The target was a plasmid stabilization protein from Sphingobacteriaceae.

Target sequence: MKIKWNKLAVKQFLEITQYLEDNDLVNYAEKIEIRILSKINSLPNHLNTFQIDRLKKNNDGSFFAFEIDRYRISFRRINKEIRILRVRHSSRRPFTR

Starting antibody Fv, with each chain numbered sequentially: VH: EVQLVQSGAEVKKPGASVKVSCKASGYGVSRYYIHWVRQAPGQGLEWIGYIVMIVDYTTYARKFQGRVTMTADTSTSTVYMELSSLRSEDTAVYYCARSDYVHPGRLDYWGQGTLVTVSS VL: DVQVTQSPSSLSASVGDRVTITCRSSQSVINEYGINVLSWYLHKPGKAPQLLIYEATNLESGVPDRFSGSGSGTDFTLTISSLQPEDFATYYCQQGIDDLITFGQGTKVEIK

Modelled complex:
Amino acid sequence: MKIKWNKLAVKQFLEITQYLEDNDLVNYAEKIEIRILSKINSLPNHLNTFQIDRLKKNNDGSFFAFEIDRYRISFRRINKEIRILRVRHSSRRPFTR
Amino acid sequence: EVQLVQSGAEVKKPGASVKVSCKASGYGVSRYYIHWVRQAPGQGLEWIGYIVMIVDYTTYARKFQGRVTMTADTSTSTVYMELSSLRSEDTAVYYCARSDYVHPGRLDYWGQGTLVTVSS
Amino acid sequence: DVQVTQSPSSLSASVGDRVTITCRSSQSVINEYGINVLSWYLHKPGKAPQLLIYEATNLESGVPDRFSGSGSGTDFTLTISSLQPEDFATYYCQQGIDDLITFGQGTKVEIK
């Protein structure tokens, strides 16, 4: 089972560390980066534990997601491939006054 | 400081493959875009593709799809570019160069270059 | 594929001259953030290319201010306000829209 990333997911993942570093959270950025990657890389070893992505419209049962520290990772399992689709903060935390 | 150090010159015969390495150093090296760019004698700069080391994501120029493979070893901060089915027109100096996702078209640090010679 | 074309292909100039090089892209290089993804490089034989200008107008740190970039969309210019002996080189423009890189064919600047 091969893991592949789409281009949007790569950019979103790199944005996480940049956002955290810009807010003086460098050590956390490194830790969350490792945790997300470790979880993604473990997915082929846990094929029967995937949780359906309930936020995906018209999900044919092949779209899944998990969450770490409010970061939601959306992926698809099709054929012999796991494709990482999105890596986003699961809720917006804009500066609101 | 960002540094990119490439492997030494190679001499190959037509039909062979070559694998050039680029060792990156500096803060956040695994998150760099590492580009490969070549220059054949008397020719301009030609982009081959890039790899994002931390997620092993690659994009190749259409001309090189099917002949180029880029890989990374994050434990040594090294990327590799392998070009197969070599021809005499693949004789060139091959450079690695970095960018980041904030400025993806800004190739600010370059390796020293690796001469690959393809001759009968 | 986005094509970029430089003009002229070569030129001869004297130390102290103002030099301009143009770059034309077959498509706009403005990204979704409104940024012109266009860079300029200097390349001398036996050396790695050196970045001069990025995002059309931004001078790279450590590059002399006699170099400047202008333009937007499809038409761009690199200007050397007063050519120095070390500026004898080949100059390349480079677009990077959608993370895909294309170099111009180069402009060789020769000192008379």

All structures and binding changes described here were predicted by computation, and none was observed in an experiment.

The first variant combined heavy Y33Q, V55I and Y101F. In the starting design, heavy Y33 lay against target L14, heavy V55 against target W5, V10 and F13, and heavy Y101 across target L14, E15 and Q18. Predicted binding was weaker. The glutamine made no lasting contact, the isoleucine exchanged target F13 for L37, and the phenylalanine kept only L14. Heavy Y27 also lost its hydrogen bond to target E21. New light-chain contacts with target K11 apparently could not offset the thinner heavy-chain packing.

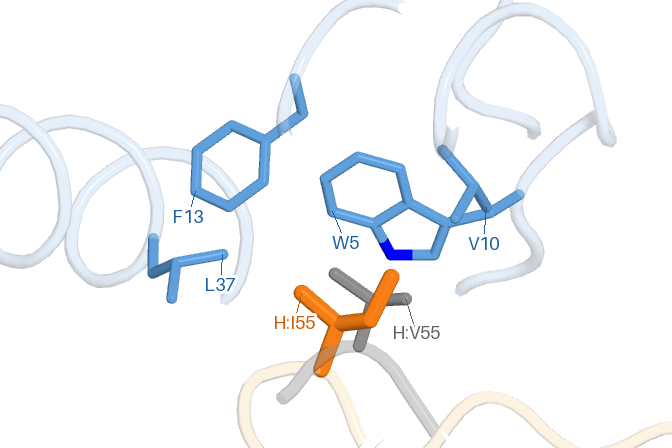
Heavy V55I beside target W5, V10, F13 and L37, with the old side chain in gray, the new one in orange and target residues in blue. The close-ups each come from a single predicted structure, whose polar contacts are dashed; the description keeps to bonds found in a majority of the models.

Light D98Y replaced a CDR-L3 aspartate whose backbone formed a hydrogen bond with target K7. Predicted binding was essentially unchanged, and the mutation was not kept. Tyrosine made the same bond, which probably explains the tolerance, since a main-chain interaction can survive a very different side chain.

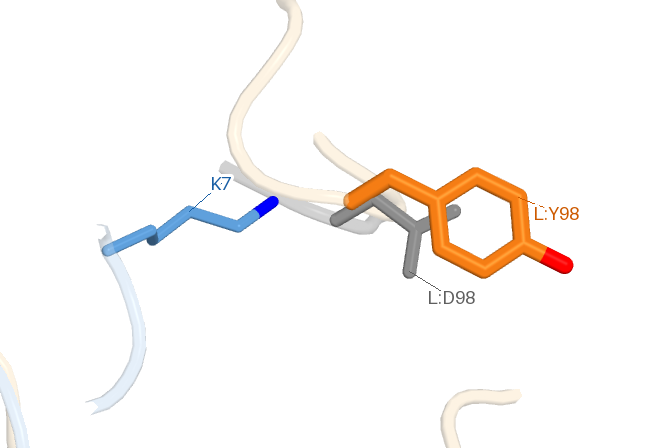
Light D98Y beside target K7.

Heavy V55L, Y57F and Y101W came next. The valine had touched target W5, V10 and F13, its CDR-H2 neighbor Y57 had covered target W5, K7 and V10, and heavy Y101 had spanned target L14, E15 and Q18. The combination was predicted to diminish binding. All three replacements kept those partners, and the leucine added target L37, but heavy V52 parted from target V10 and heavy I54 from target F13. Extra bulk may have displaced the rest of the loop.

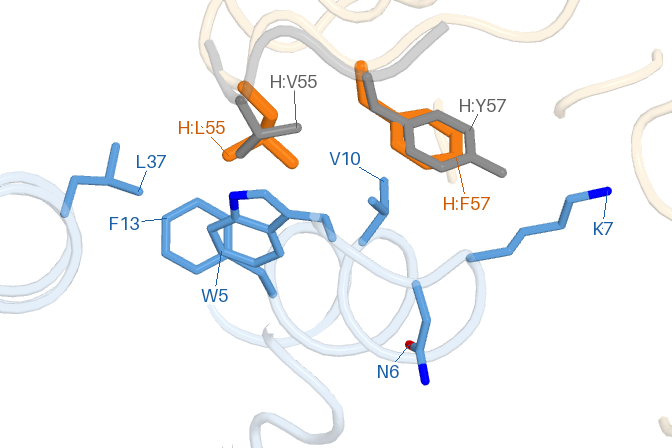
Heavy V55L and Y57F among target W5, N6, K7, V10, F13 and L37.

Another variant carried heavy R31W, V52I and V55Y. The CDR-H1 arginine had formed salt bridges with target E21 and E33 while resting on L14 and T17. Both valines had touched target V10, and heavy V55 also met W5 and F13. Predicted binding was much weaker. The complex could not be modelled reliably, so the new contacts were unknown. Loss of the salt bridges and crowding in CDR-H2 were both plausible causes.

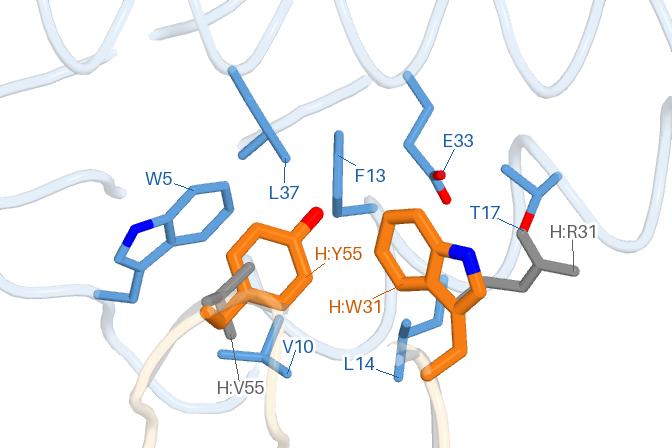
Heavy R31W and V55Y laid onto the earlier design's pose, with target W5, V10, F13, L14, T17, E33 and L37.

Heavy Y27K, I54Y and Y101L changed all three heavy-chain loops. Heavy Y27 had leaned on target E21 and hydrogen-bonded to it, heavy I54 had met target F13, E33 and L37, and heavy Y101 had covered target L14, E15 and Q18. Predicted binding stayed about level, leaving the starting design as the running best. The lysine only grazed E21 and the new tyrosine only grazed L37, while the leucine settled against target K11, L14 and E15. Target E33 lost its salt bridge to heavy R31 but gained a hydrogen bond from heavy S30, so gains and losses may have cancelled.

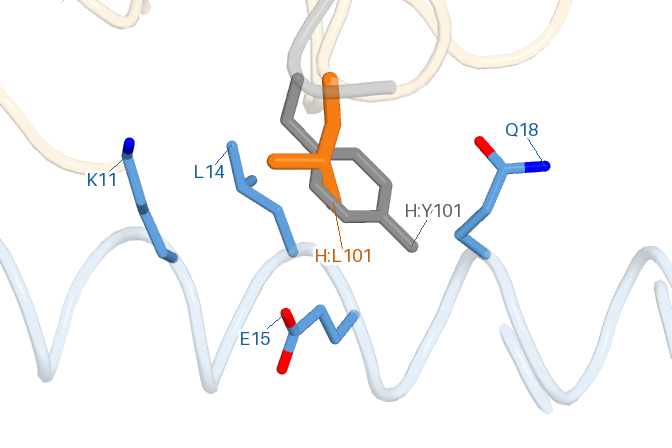
Heavy Y101L beside target K11, L14, E15 and Q18.

Heavy I54Y was then combined with heavy Y101K and light D99E. The isoleucine had contacted target F13, E33 and L37, the tyrosine had contacted target L14, E15 and Q18, and the aspartate had formed a salt bridge with target K11. This variant had weaker predicted binding. Heavy Y54 again only brushed L37, heavy K101 retained just L14, and light E99 merely skimmed target K7, leaving light E32 to pair with K11. A lysine at heavy 101 may have been poorly suited to a site so near the positive charge of target K11.

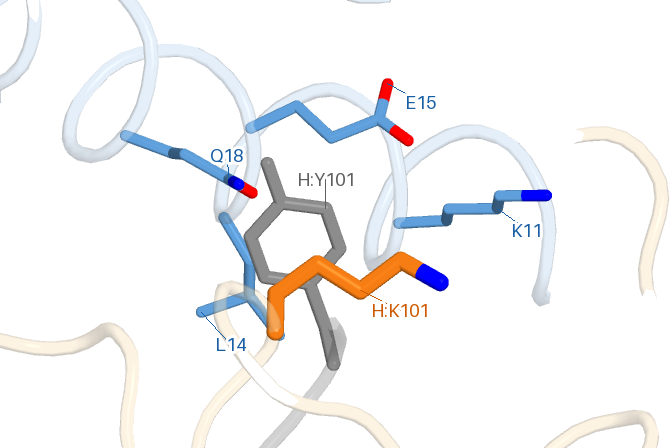
Heavy Y101K with target K11, L14, E15 and Q18.

Heavy Y27K, Y33M and Y101K removed three tyrosines, the first bonded to target E21, the second resting on target L14 and the third lying across L14, E15 and Q18. Together they were predicted to diminish binding. Neither heavy K27 nor heavy M33 held a stable contact, and heavy K101 reached only L14. Target K11 again switched partners from light D99 to light E32. The flexible replacements probably covered the target's helical surface less well than the rings had.

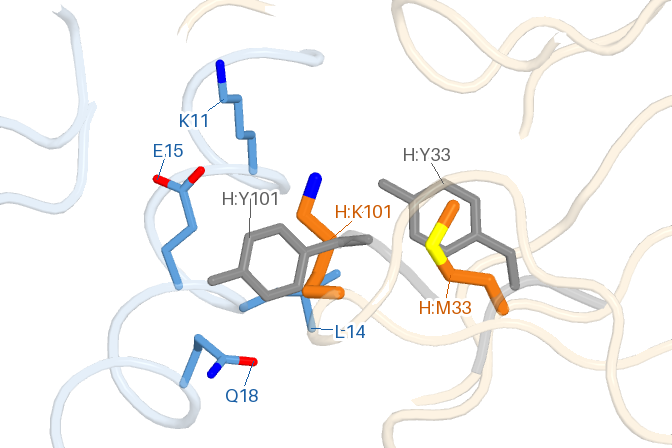
Heavy Y101K and Y33M near target K11, L14, E15 and Q18.

The next variant joined heavy S30T and Y101H with light Y33N. Heavy S30 had no regular partner, heavy Y101 lay over target L14, E15 and Q18, and light Y33 just reached E15. Predicted binding was stronger, and this variant became the running best. The histidine preserved the tyrosine's contacts, while heavy T30 and light N33 made no persistent ones. A compact polar ring may have suited this partly charged patch, but the contacts did not explain the gain or single out one mutation.

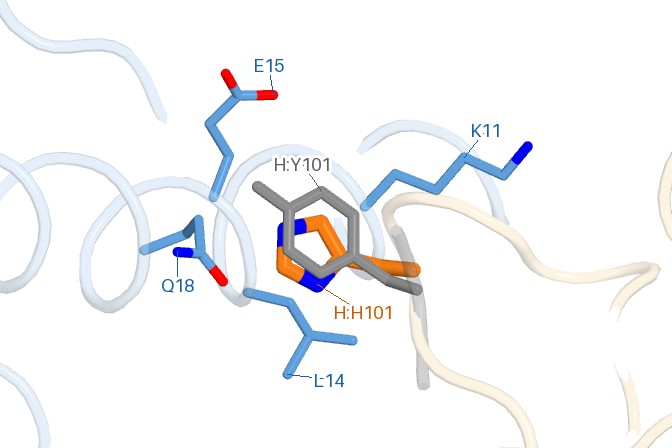
Heavy Y101H beside target K11, L14, E15 and Q18.

On that new background, heavy H103N altered a CDR-H3 residue with no sustained hold on the target. It made little difference to predicted binding and was not carried forward. The asparagine was similarly unengaged, consistent with a side chain that contributed little to recognition.

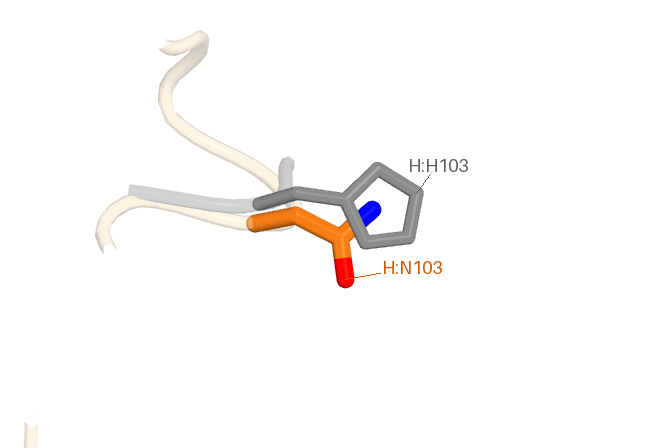
Heavy H103N, with no target residue close enough to be drawn.

Heavy V29A, I54V and R106K each made a side chain smaller. Of the original residues, only the isoleucine had consistently touched the target, at F13, E33 and L37. The set was predicted to boost binding, and all three mutations entered the running best. The new valine kept F13 and E33, while heavy A29 and K106 remained without stable partners. Nearby, heavy Y27 gained contact with target V26, and heavy Y33 settled more firmly on target L14. Trimming may have let CDR-H1 sit closer, although the separate contributions were unresolved.

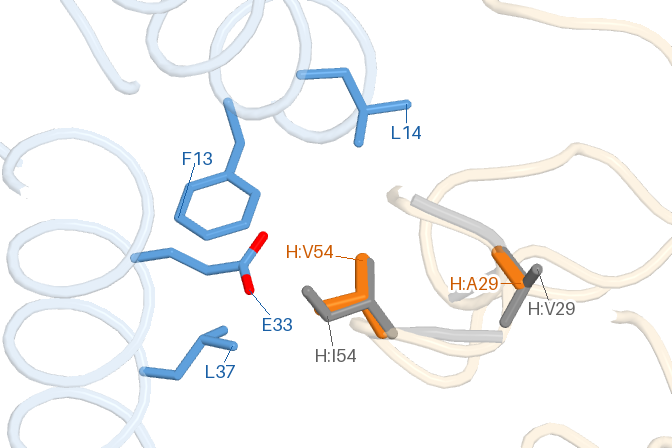
Heavy I54V and V29A with target F13, L14, E33 and L37.

Heavy Y57S removed the ring that had covered target W5, K7 and V10. Predicted binding was about the same, so the running best kept its tyrosine. The serine made only glancing contact with W5 and V10. The contacts did not explain why this loss cost so little, a reminder that a well-packed residue can still be dispensable.

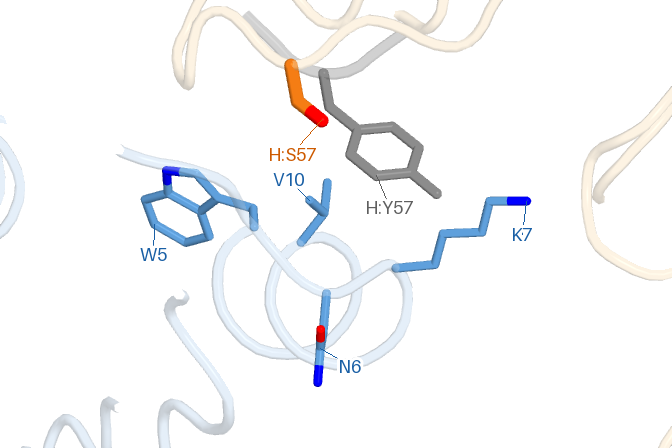
Heavy Y57S beside target W5, N6, K7 and V10.

Heavy P104V replaced a CDR-H3 proline that had no lasting target contact. This single mutation gave stronger predicted binding and was added to the running best. The valine itself only brushed target K11, but heavy H101 now lay against K11 and formed a hydrogen bond with target E15. Meanwhile, heavy Y33 eased away from target L14, and heavy V54 from target F13. Because proline restricts the backbone, its removal probably helped indirectly, by letting the loop position the histidine better.

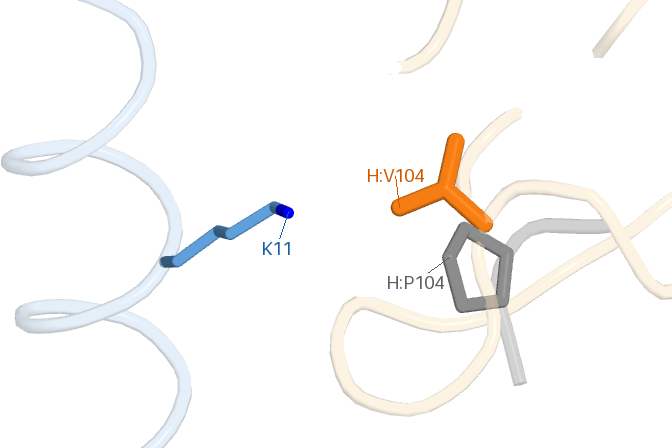
Heavy P104V beside target K11.

Heavy Y27N and H101E were tried together with light D98Q. The tyrosine had hydrogen-bonded to target E21, the histidine had spanned target K11, L14, E15 and Q18 with a hydrogen bond to E15, and the aspartate had held target K7 through its backbone. Predicted binding was far weaker. Light Q98 kept the backbone bond, but heavy N27 let go of E21, and heavy E101 retained only K11 and L14. Repulsion between the new glutamate and target E15 was a likely contributor, though it was not tested alone.

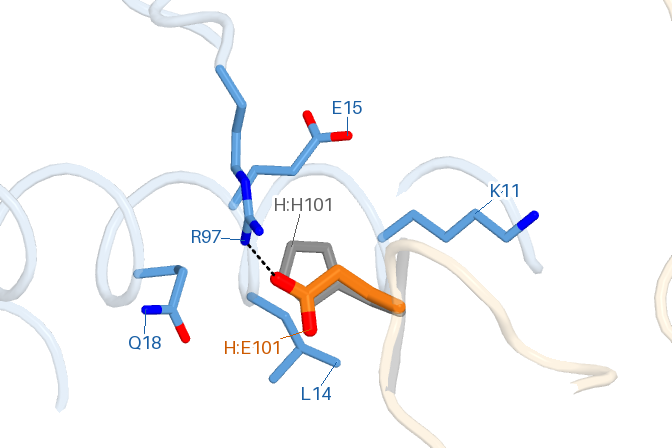
Heavy H101E among target K11, L14, E15, Q18 and R97.

Heavy Y27R exchanged the tyrosine that rested on and hydrogen-bonded to target E21 for a positive side chain. Predicted binding hardly moved, and the tyrosine stayed. The arginine made only marginal contact with target E21 and V26 and formed no salt bridge, despite the complementary charge. A new hydrogen bond from heavy R31 to target T17 may have made up the difference.

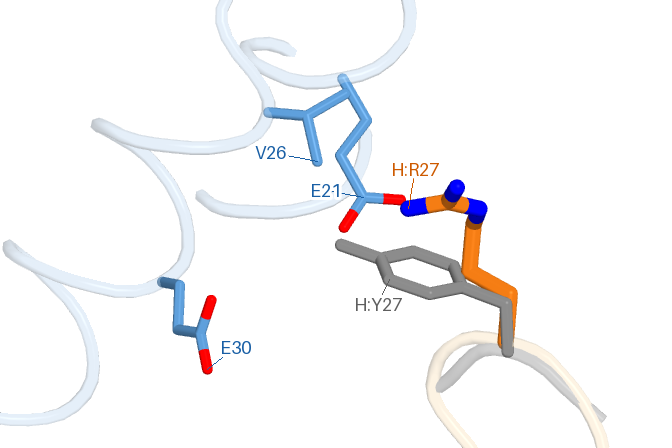
Heavy Y27R near target E21, V26 and E30.

Heavy Y33D changed a CDR-H1 tyrosine that by then only skimmed target V10, K11 and L14. It was predicted to diminish binding sharply. The aspartate grazed L14, heavy R31 lost its contact with that leucine, and heavy H101 lost both its K11 contact and its hydrogen bond to target E15. New interactions of CDR-H3 with target Q18, and of light E32 with K11, did not compensate. The tyrosine may therefore have mattered mainly as a support for its neighbors.

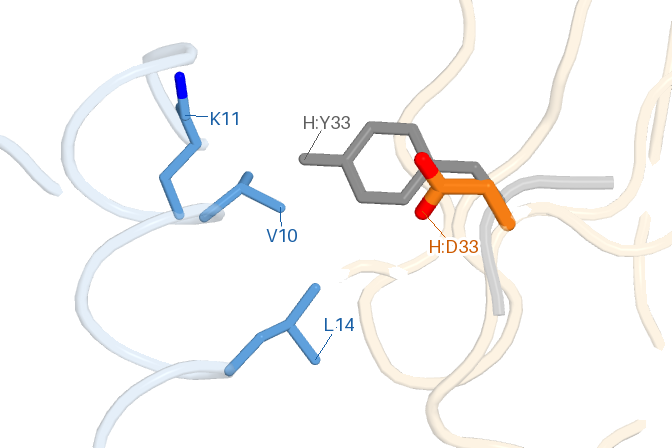
Heavy Y33D beside target V10, K11 and L14.

Heavy V54T, V55W and H101W were introduced together. The first valine had rested on target E33, the second had fitted against target W5, V10 and F13, and the histidine had covered target K11, L14, E15 and Q18 while hydrogen-bonding to E15. The variant had far weaker predicted binding, and its modelled placement was too uncertain for contacts to be assigned. Tryptophan may have been too large for the hydrophobic patch at heavy 55, in keeping with the earlier variants that enlarged this residue, but the other two mutations could also have contributed.

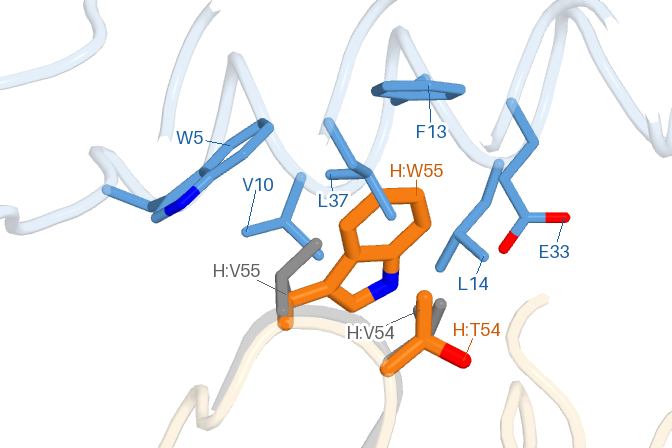
Heavy V55W and V54T with target W5, V10, F13, L14, E33 and L37.

Heavy Y33P put proline in place of the tyrosine at the edge of target V10, K11 and L14. Predicted binding was much weaker than for the running best. The proline found no steady partner, heavy Y57 came off target W5, and heavy H101 lost its K11 contact and E15 hydrogen bond, although light D99 gained a salt bridge with target K7. Proline may have strained the backbone, but the similar damage from aspartate pointed to the missing tyrosine as a shared cause.

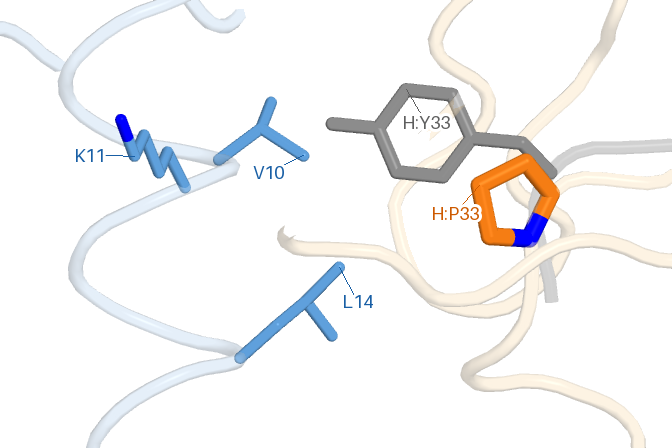
Heavy Y33P beside target V10, K11 and L14.

The best design overall was the variant that added heavy P104V to heavy V29A, S30T, I54V, Y101H and R106K and light Y33N. Its predicted binding was far stronger than that of the starting design, and its interface was modelled with confidence.

Final antibody Fv: VH: EVQLVQSGAEVKKPGASVKVSCKASGYGATRYYIHWVRQAPGQGLEWIGYIVMVVDYTTYARKFQGRVTMTADTSTSTVYMELSSLRSEDTAVYYCARSDHVHVGKLDYWGQGTLVTVSS VL: DVQVTQSPSSLSASVGDRVTITCRSSQSVINENGINVLSWYLHKPGKAPQLLIYEATNLESGVPDRFSGSGSGTDFTLTISSLQPEDFATYYCQQGIDDLITFGQGTKVEIK

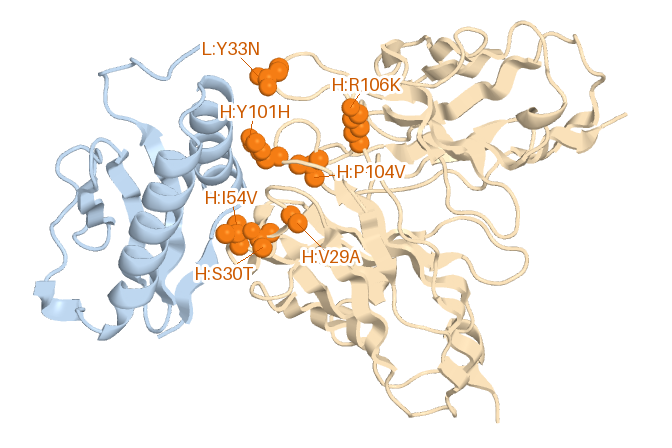
The whole final complex, with the target in pale blue, the binder in pale orange and the side chains that differ from the start as orange spheres.

The predictions favored a binder that paired compact hydrophobic side chains with well-placed polar ones. In CDR-H2, valines at heavy 52 and 55 covered the patch formed by target W5, V10 and F13, and a third at heavy 54 rested on target E33. Arginine at heavy 31 bridged target E21 and E33, and aspartate at light 99 paired with target K11. Histidine at heavy 101 lay across target K11, L14, E15 and Q18, apparently helped into place by valine at heavy 104 and tyrosine at heavy 33. Heavy 27, 57 and 103 each tolerated a substitution, as did light 98, which held target K7 through its backbone.

The clearest thing to avoid was replacing heavy Y33, since every variant that did so had weaker predicted binding. The predictions also disfavored variants with a residue larger than valine at heavy 55, with lysine, glutamate, phenylalanine or tryptophan at heavy 101, or without heavy R31 or light D99, although those changes were only ever tested alongside others.